The target is a DUF6894 domain-containing protein from Methylobacteriaceae. The site in question combines a helical face with neighboring strands and loops, and the binder is an antibody Fv.

Target sequence: MTIFHFELCRNGERIGPTETRDCPDCGMAFRAARDMIRSLREEDCLPNGAREHTLRVSYVDHSLLFDLPFDLRI

Starting Fv: VH: EVQLVQSGAEVKKPGSSVKVSCKASGYTFTDHFISWVRQAPGQGLEWMGEIDPEDGETYYAQKFQGRVTITADESTSTAYMELSSLRSEDTAVYYCARPVGKRYNLGYWGQGTLVTVSS VL: NFMLTQPHSVSESPGKTVTISCTRSSGSFFYGPAQWYQQRPGSAPTTVIYRNDYRPSGVPDRFSGSIDSSSNSASLTISGLKTEDEADYYCQSADFSLHYIVFGGGTKLTVL

Structure prediction before any mutation:
Amino acid sequence: MTIFHFELCRNGERIGPTETRDCPDCGMAFRAARDMIRSLREEDCLPNGAREHTLRVSYVDHSLLFDLPFDLRI
Amino acid sequence: EVQLVQSGAEVKKPGSSVKVSCKASGYTFTDHFISWVRQAPGQGLEWMGEIDPEDGETYYAQKFQGRVTITADESTSTAYMELSSLRSEDTAVYYCARPVGKRYNLGYWGQGTLVTVSS
Amino acid sequence: NFMLTQPHSVSESPGKTVTISCTRSSGSFFYGPAQWYQQRPGSAPTTVIYRNDYRPSGVPDRFSGSIDSSSNSASLTISGLKTEDEADYYCQSADFSLHYIVFGGGTKLTVL
């Protein structure tokens, strides 16, 4: 189990609080991030729509693992 | 315009099962999840589970896992909730609800179905 | 799983303002926005606030919602209280990654 940080960004700047999750590995962290992107898009919670946003996933030391665009096909 | 019409009240014995229907109208049935929420007399709202009618995928609250089955019939625009192994504490009003969007913001509610479990 | 905690009851006089709190035990209302439902006796719930602070068409503007991130709480505020506001109020949120919905325990509002 590894702690990951999940953060909504717009144009590379964090605009939401850091969400923290314990995941077995980075594959499961990717799935959690994908589900978060889908949920935020489906609930229309994004300022100025999806295209300017990414979901940043990092380790607890802030080293970057993923920077996923919200137009990700899944 | 959007309407969710539920089946009528039921009286059941312990150990039996109940299946409540929820007929949807006024929208494209497969565009929105259907959630089931119950409320015991004098108590709060309790989420039981939901279904995506487009692909039939279901999600259940852990408390009800193994006893609840939610299904959807696209041809009749009807969702169903079946609760098995009934006990007296399952006496409640059962609601179906549809979100405004895809999920979570439950903007449309059925009228409720009273299920009474007694010996 | 997370919990939503509400006071069991609140009361206030007609014309006054009341605030009902809803504290989330883990995660945030930014990623799982709060909904507020009003339920009168014998009736199904109806939405009075969604996505933290949006008001559905037909809901009076004296109903408002807010978030306090420091206490991780959502609030429903009703100003200019009327006797018809006497009802049970539920907050609700969801966990985006686990596909589940959580209701608070509900708050009985009495208008005296």

The site includes helical residues from A32 to E43, strand residues F6, E7, L8, E19, R21 and L55, and loop residues G16, P17, D44 and C45. Binder residues always carry VH or VL, and numbering is sequential along each chain. Nothing here is measured: the structures are predicted, and every effect on binding is a computed judgment of the modelled interface.

VL S97R, in CDR-L3, ranks far lower than the starting design, our initial baseline. The serine hydrogen-bonds to R21, whereas the arginine variant cannot be placed reliably on the target. A long, positive side chain beside R21 is probably poor in both size and charge.

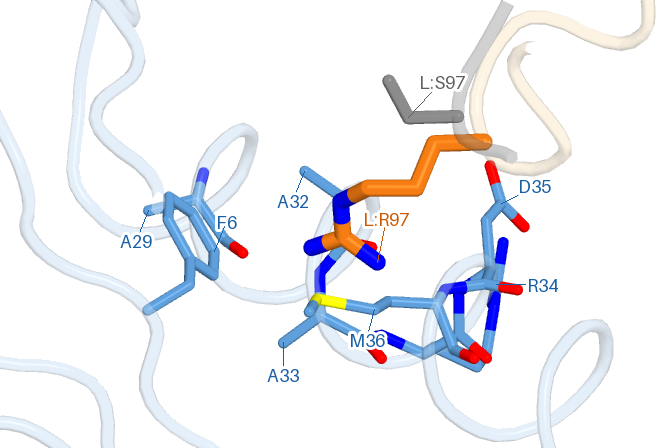
VL S97R laid onto the earlier pose near F6, A32, D35 and M36, with the old side chain gray, the new one orange and target residues blue. In every panel, a dashed line is a polar contact in that particular model; the text goes by what most predictions agree on, which may be fewer bonds.

VH N105Y with VL F30Q is strongly disfavored by the calculation. The CDR-H3 asparagine only grazes E43, while the CDR-L1 phenylalanine lies against L8, G16 and P17. No dependable binding mode emerges, and either the lost nonpolar surface or the added bulk in VH could be responsible.

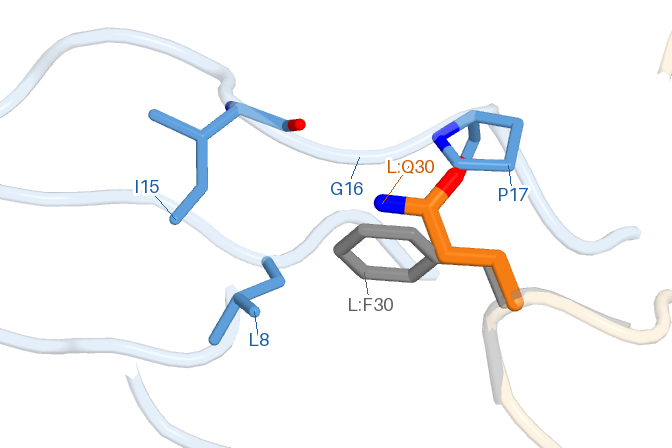
VL F30Q superimposed on the earlier pose, beside L8, I15, G16 and P17.

VH G101N with VL F30V ranks far higher and becomes the baseline. Where glycine made no consistent contact, asparagine rests against E43 and hydrogen-bonds to D44. Valine keeps only P17 of the phenylalanine's partners, but VL P33 now meets C45, and VL R51 settles against D44 and C45. A closer fit to that target loop may explain the gain, though this variant cannot divide the credit between the replacements.

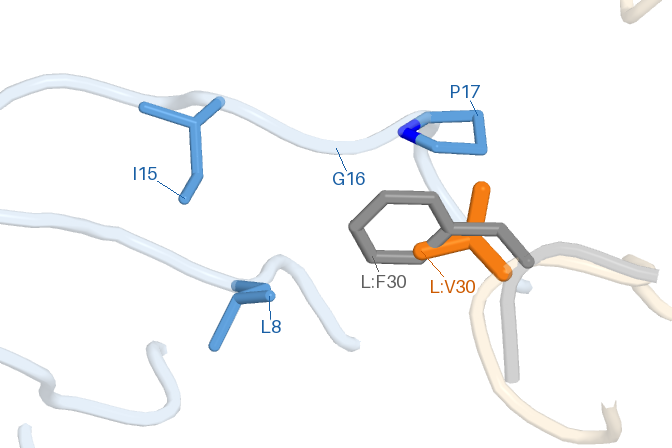
VL F30V beside L8, I15, G16 and P17.

Combining VL D95L and VL F96Y is predicted to be highly deleterious. In the baseline, the aspartate forms a salt bridge with R21, and the phenylalanine sits among S39, L40, E43 and C45, with a backbone hydrogen bond to S39. The variant has no convincing pose, perhaps because the charge pair is gone, perhaps because the new hydroxyl fits poorly.

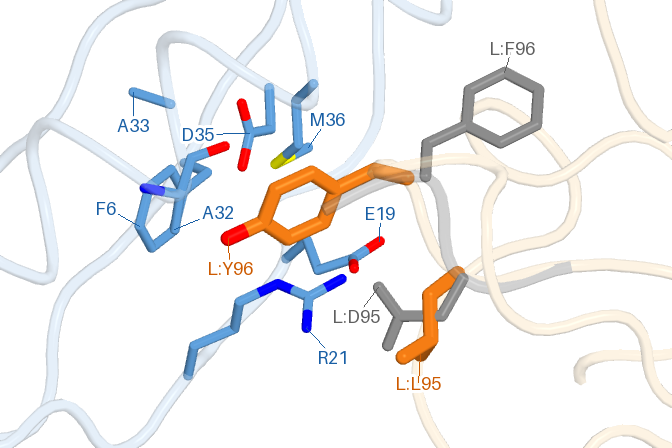
VL D95L and VL F96Y laid onto the earlier pose, near E19, R21, D35 and M36.

VH K102S with VL S97L is far inferior by the score. The lysine lies along E42 and makes a backbone hydrogen bond to E43, while VL S97 bonds to R21 and touches A32. With both replaced, the docking becomes uncertain. Leucine may crowd the helix, but shortening the lysine could matter too.

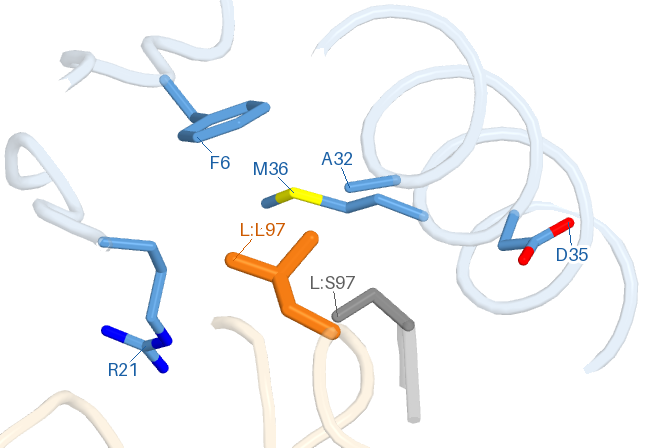
VL S97L among F6, R21, A32, D35 and M36.

VL Y31F, in CDR-L1, is expected to enhance affinity and is carried forward. Tyrosine hydrogen-bonds to the backbone of L8 and P17. Phenylalanine gives up those bonds and the P17 contact, keeps L8, E19 and M36, and adds F6, L40 and L55. Without its hydroxyl, the ring seems to sit deeper in a hydrophobic pocket between strands and helix. Nearby, VL S28 gains a hydrogen bond to E19 and VL V30 reaches L8, although VL R24 approaches the like-charged R21 and VH N101 loses its bond to D44.

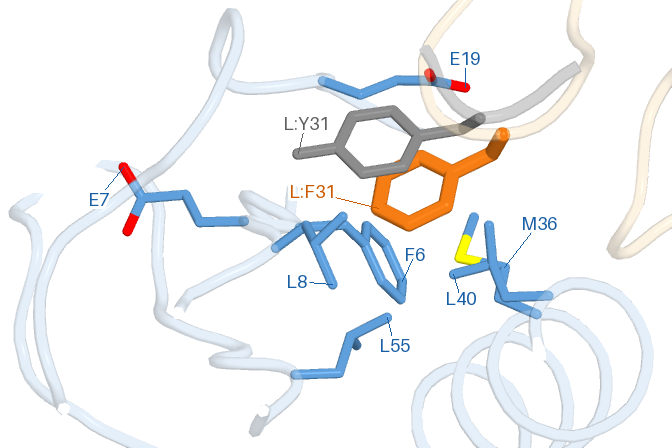
VL Y31F with F6, L8, E19, M36, L40 and L55.

VL F31R ranks far below this new baseline. The phenylalanine's surroundings are largely nonpolar, and with arginine there the complex has no trustworthy arrangement. Burying a charge presumably costs more than pairing with E19 could repay.

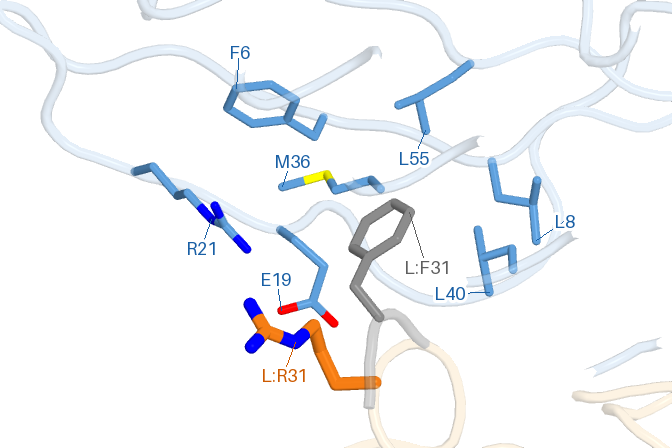
VL F31R near F6, L8, E19, R21 and M36.

The calculation also strongly disfavors VL F31W. Tryptophan retains all the phenylalanine's partners and adds E7, so its own contacts do not explain the drop. However, VL S28 loses its bond to E19 and VL V30 leaves G16, suggesting that the larger ring displaces the surrounding loop.

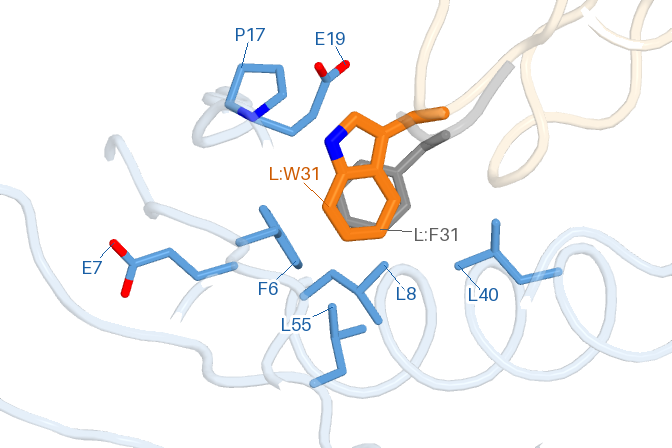
VL F31W alongside F6, E7, L8, E19, L40 and L55.

VL F31S is expected to reduce affinity sharply. Serine hydrogen-bonds to E19 but makes none of the ring's hydrophobic contacts. VL S28 trades its backbone bond to E19 for packing against P17 and E19, and VL V30 loses L8. A polar bond at the rim appears to be little compensation for an empty pocket.

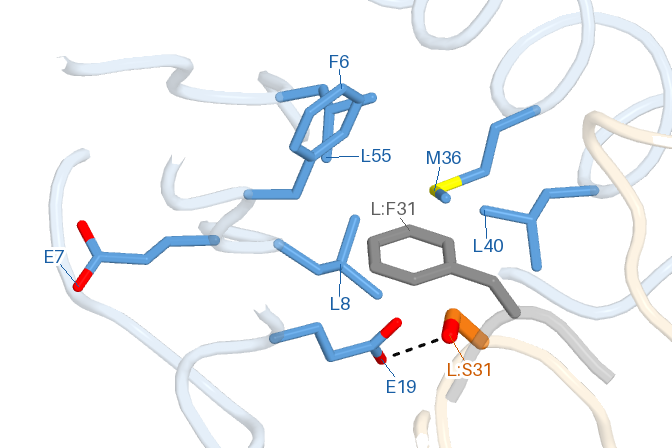
VL F31S with F6, L8, E19, M36, L40 and L55.

VL D95K scores as far inferior to the baseline. Lysine puts a positive charge where aspartate paired with R21, and no reliable pose remains. Repulsion in place of a salt bridge is the likely cause, and this time no second replacement clouds the comparison.

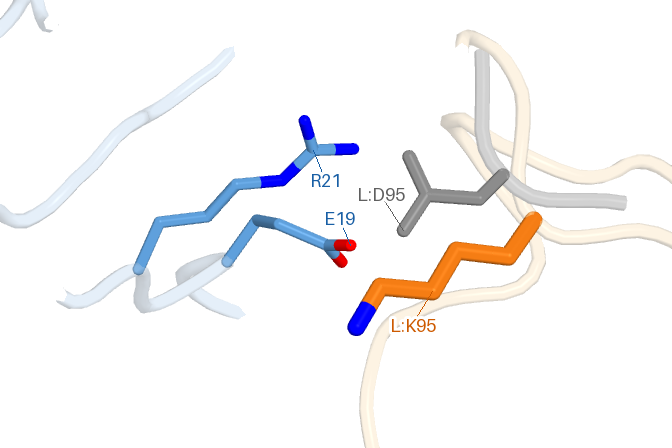
VL D95K next to E19 and R21.

VL V30F, which restores the starting residue, ranks lower. Valine touches L8, G16 and P17, whereas phenylalanine misses L8. VH N101 regains its bond to D44, but VL R51 loses a salt bridge to that residue, and VL F31 loses F6 and L8. Bulk here may keep the neighboring ring from seating fully.

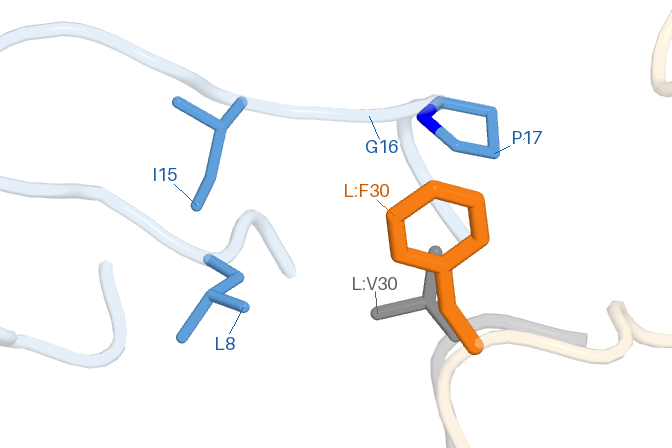
VL V30F against L8, I15, G16 and P17.

VL S97T is predicted to be deleterious. Threonine keeps the serine's bond to R21 and its contacts with A32 and M36, adding packing against R21 and D35. Yet VL H99 loses its hydrogen bond to D35 and VL F96 leaves C45, as though the extra methyl nudges CDR-L3 out of position.

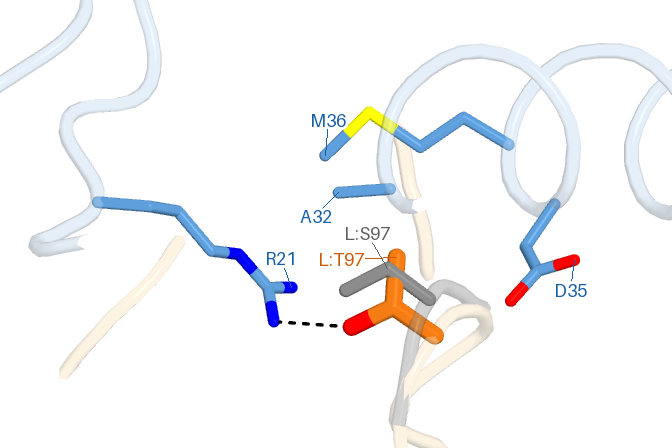
VL S97T among R21, A32, D35 and M36.

VL S97A is favored by the calculation and joins the baseline. Alanine still touches A32 and M36 but cannot hydrogen-bond to R21. No new contact accounts for the gain. Plausibly, this tight spot suits a small nonpolar group, and the serine's bond did not repay the cost of stripping water from its hydroxyl.

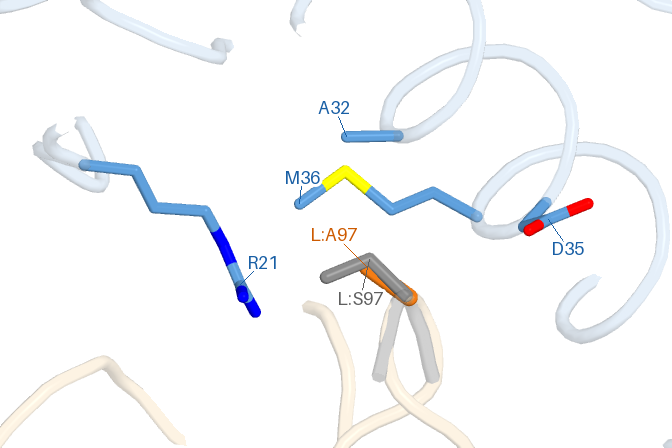
VL S97A among R21, A32, D35 and M36.

VL P33Y, in CDR-L1, is inferior by the score. Tyrosine preserves the proline's contact with C45 and adds packing and a hydrogen bond to E43, while VL R51 leaves C45 and bonds to the E43 backbone. These contacts offer no clear explanation, though proline's rigidity may help shape the loop.

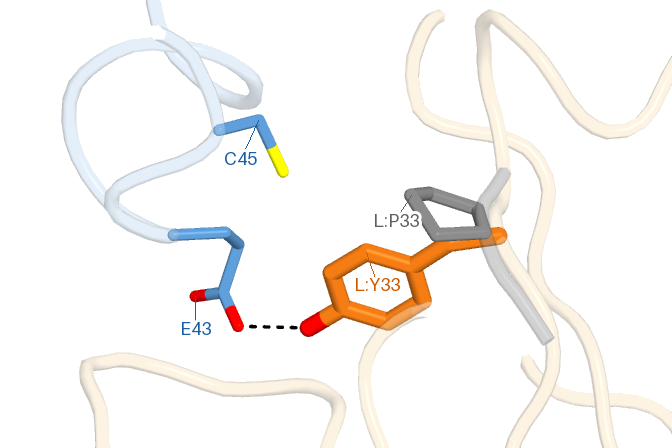
VL P33Y beside E43 and C45.

A large loss of affinity is expected for VL F31H. Histidine touches and hydrogen-bonds to E19 but abandons the hydrophobic residues. The VL S28 bond to E19 also goes, as do the VL V30 contacts with L8 and G16. An aromatic ring apparently does not suffice if it is polar.

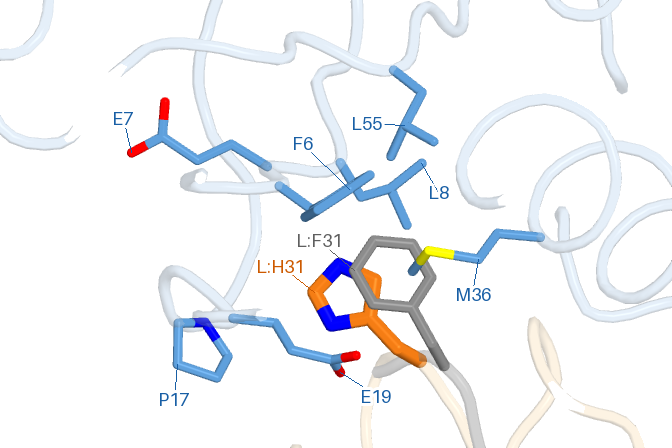
VL F31H near F6, L8, P17, E19, M36 and L55.

VL V30F with VL F31Y, a return to the starting CDR-L1, ranks lower than the baseline. The phenylalanine covers the same residues as valine, while tyrosine recovers its bonds to the L8 and P17 backbone and loses F6, L40 and L55. VH Y104 and VL R51 gain hydrogen bonds to the helix, but VL S28 loses its bond to E19 and VL S69 leaves P17. The result agrees with the single comparisons at both positions.

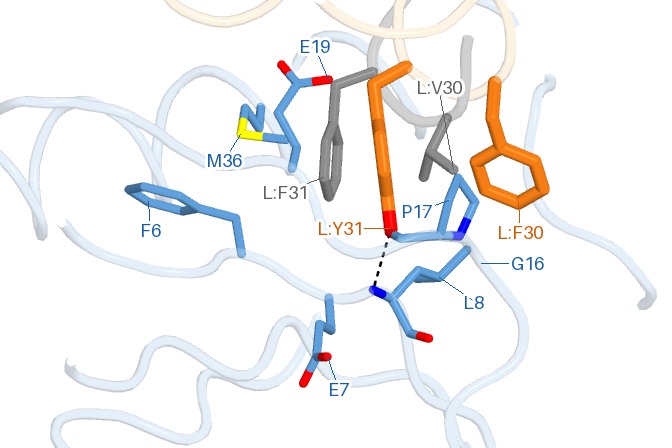
VL V30F and VL F31Y with F6, L8, G16, P17, E19 and M36.

VH N101Y is predicted to be neutral, so asparagine stays. In the current baseline, the asparagine touches E43 and again hydrogen-bonds to D44. Tyrosine lies against both without that bond, and VH Y104 gains a backbone hydrogen bond to E43. The two arrangements seem roughly equivalent.

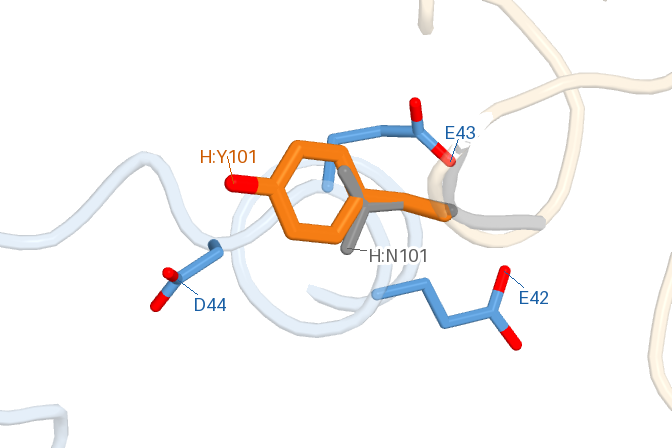
VH N101Y beside E42, E43 and D44.

VL F31L is disfavored, though less severely than the charged or small polar replacements there. Leucine holds on to E19 and L55 but loses F6, L8, M36 and L40, and VL V30 slips off G16. It has suitable chemistry but probably lacks the reach and flat surface of a phenyl ring.

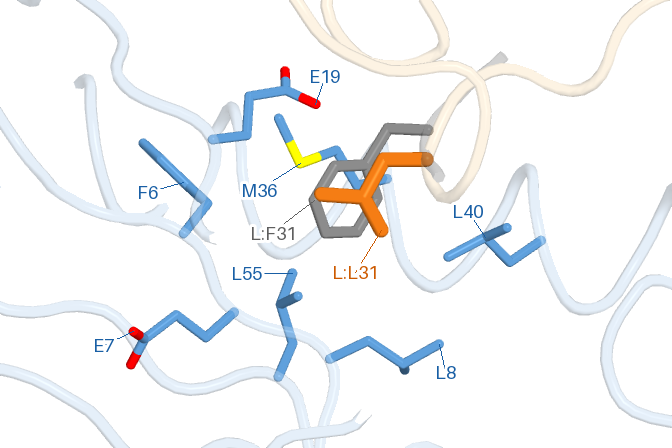
VL F31L with F6, L8, E19, M36, L40 and L55.

The best design overall carries VH G101N, VL F30V, VL Y31F and VL S97A. It ranks far higher than the start, and its interface is predicted with confidence.

Final Fv: VH: EVQLVQSGAEVKKPGSSVKVSCKASGYTFTDHFISWVRQAPGQGLEWMGEIDPEDGETYYAQKFQGRVTITADESTSTAYMELSSLRSEDTAVYYCARPVNKRYNLGYWGQGTLVTVSS VL: NFMLTQPHSVSESPGKTVTISCTRSSGSFVFGPAQWYQQRPGSAPTTVIYRNDYRPSGVPDRFSGSIDSSSNSASLTISGLKTEDEADYYCQSADFALHYIVFGGGTKLTVL

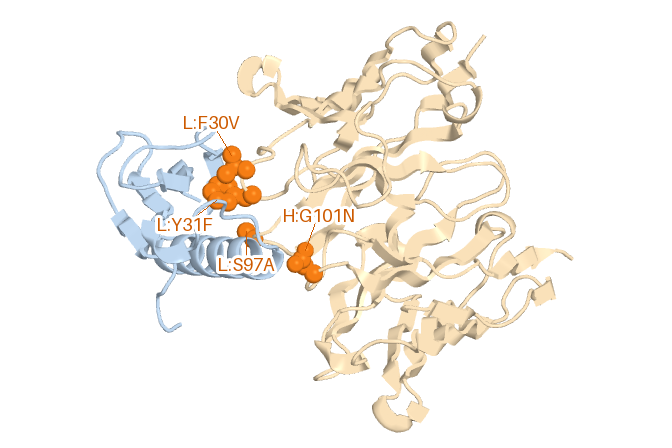
The whole final complex, with the target pale blue, the binder pale orange and the side chains that differ from the start as orange spheres.

For this target, the predictions favor a phenylalanine at VL 31, filling the pocket lined by F6, L8, M36, L40 and L55. Tyrosine and leucine fall short, and tryptophan, histidine, serine and arginine fall far short. Around that ring, they prefer compact valine to phenylalanine at VL 30, and proline to tyrosine at VL 33. In CDR-L3 they favor aspartate at VL 95 facing R21 and a small, nonpolar alanine at VL 97 against A32 and M36. Positive charge at either position, or extra bulk at VL 97, is disfavored.

At the other end of the site, VL F96 lies on the helix, while VH residues 101 to 104 and VL R51 hold the stretch from E42 to C45. VH 101 accepts asparagine or tyrosine, but the separate contributions of VL F96 and VH K102 remain untested. Across the series, the calculation tends to reward side chains that fit without disturbing their neighbors, and extra hydrogen bonds or contacts alone do not make a variant rank higher.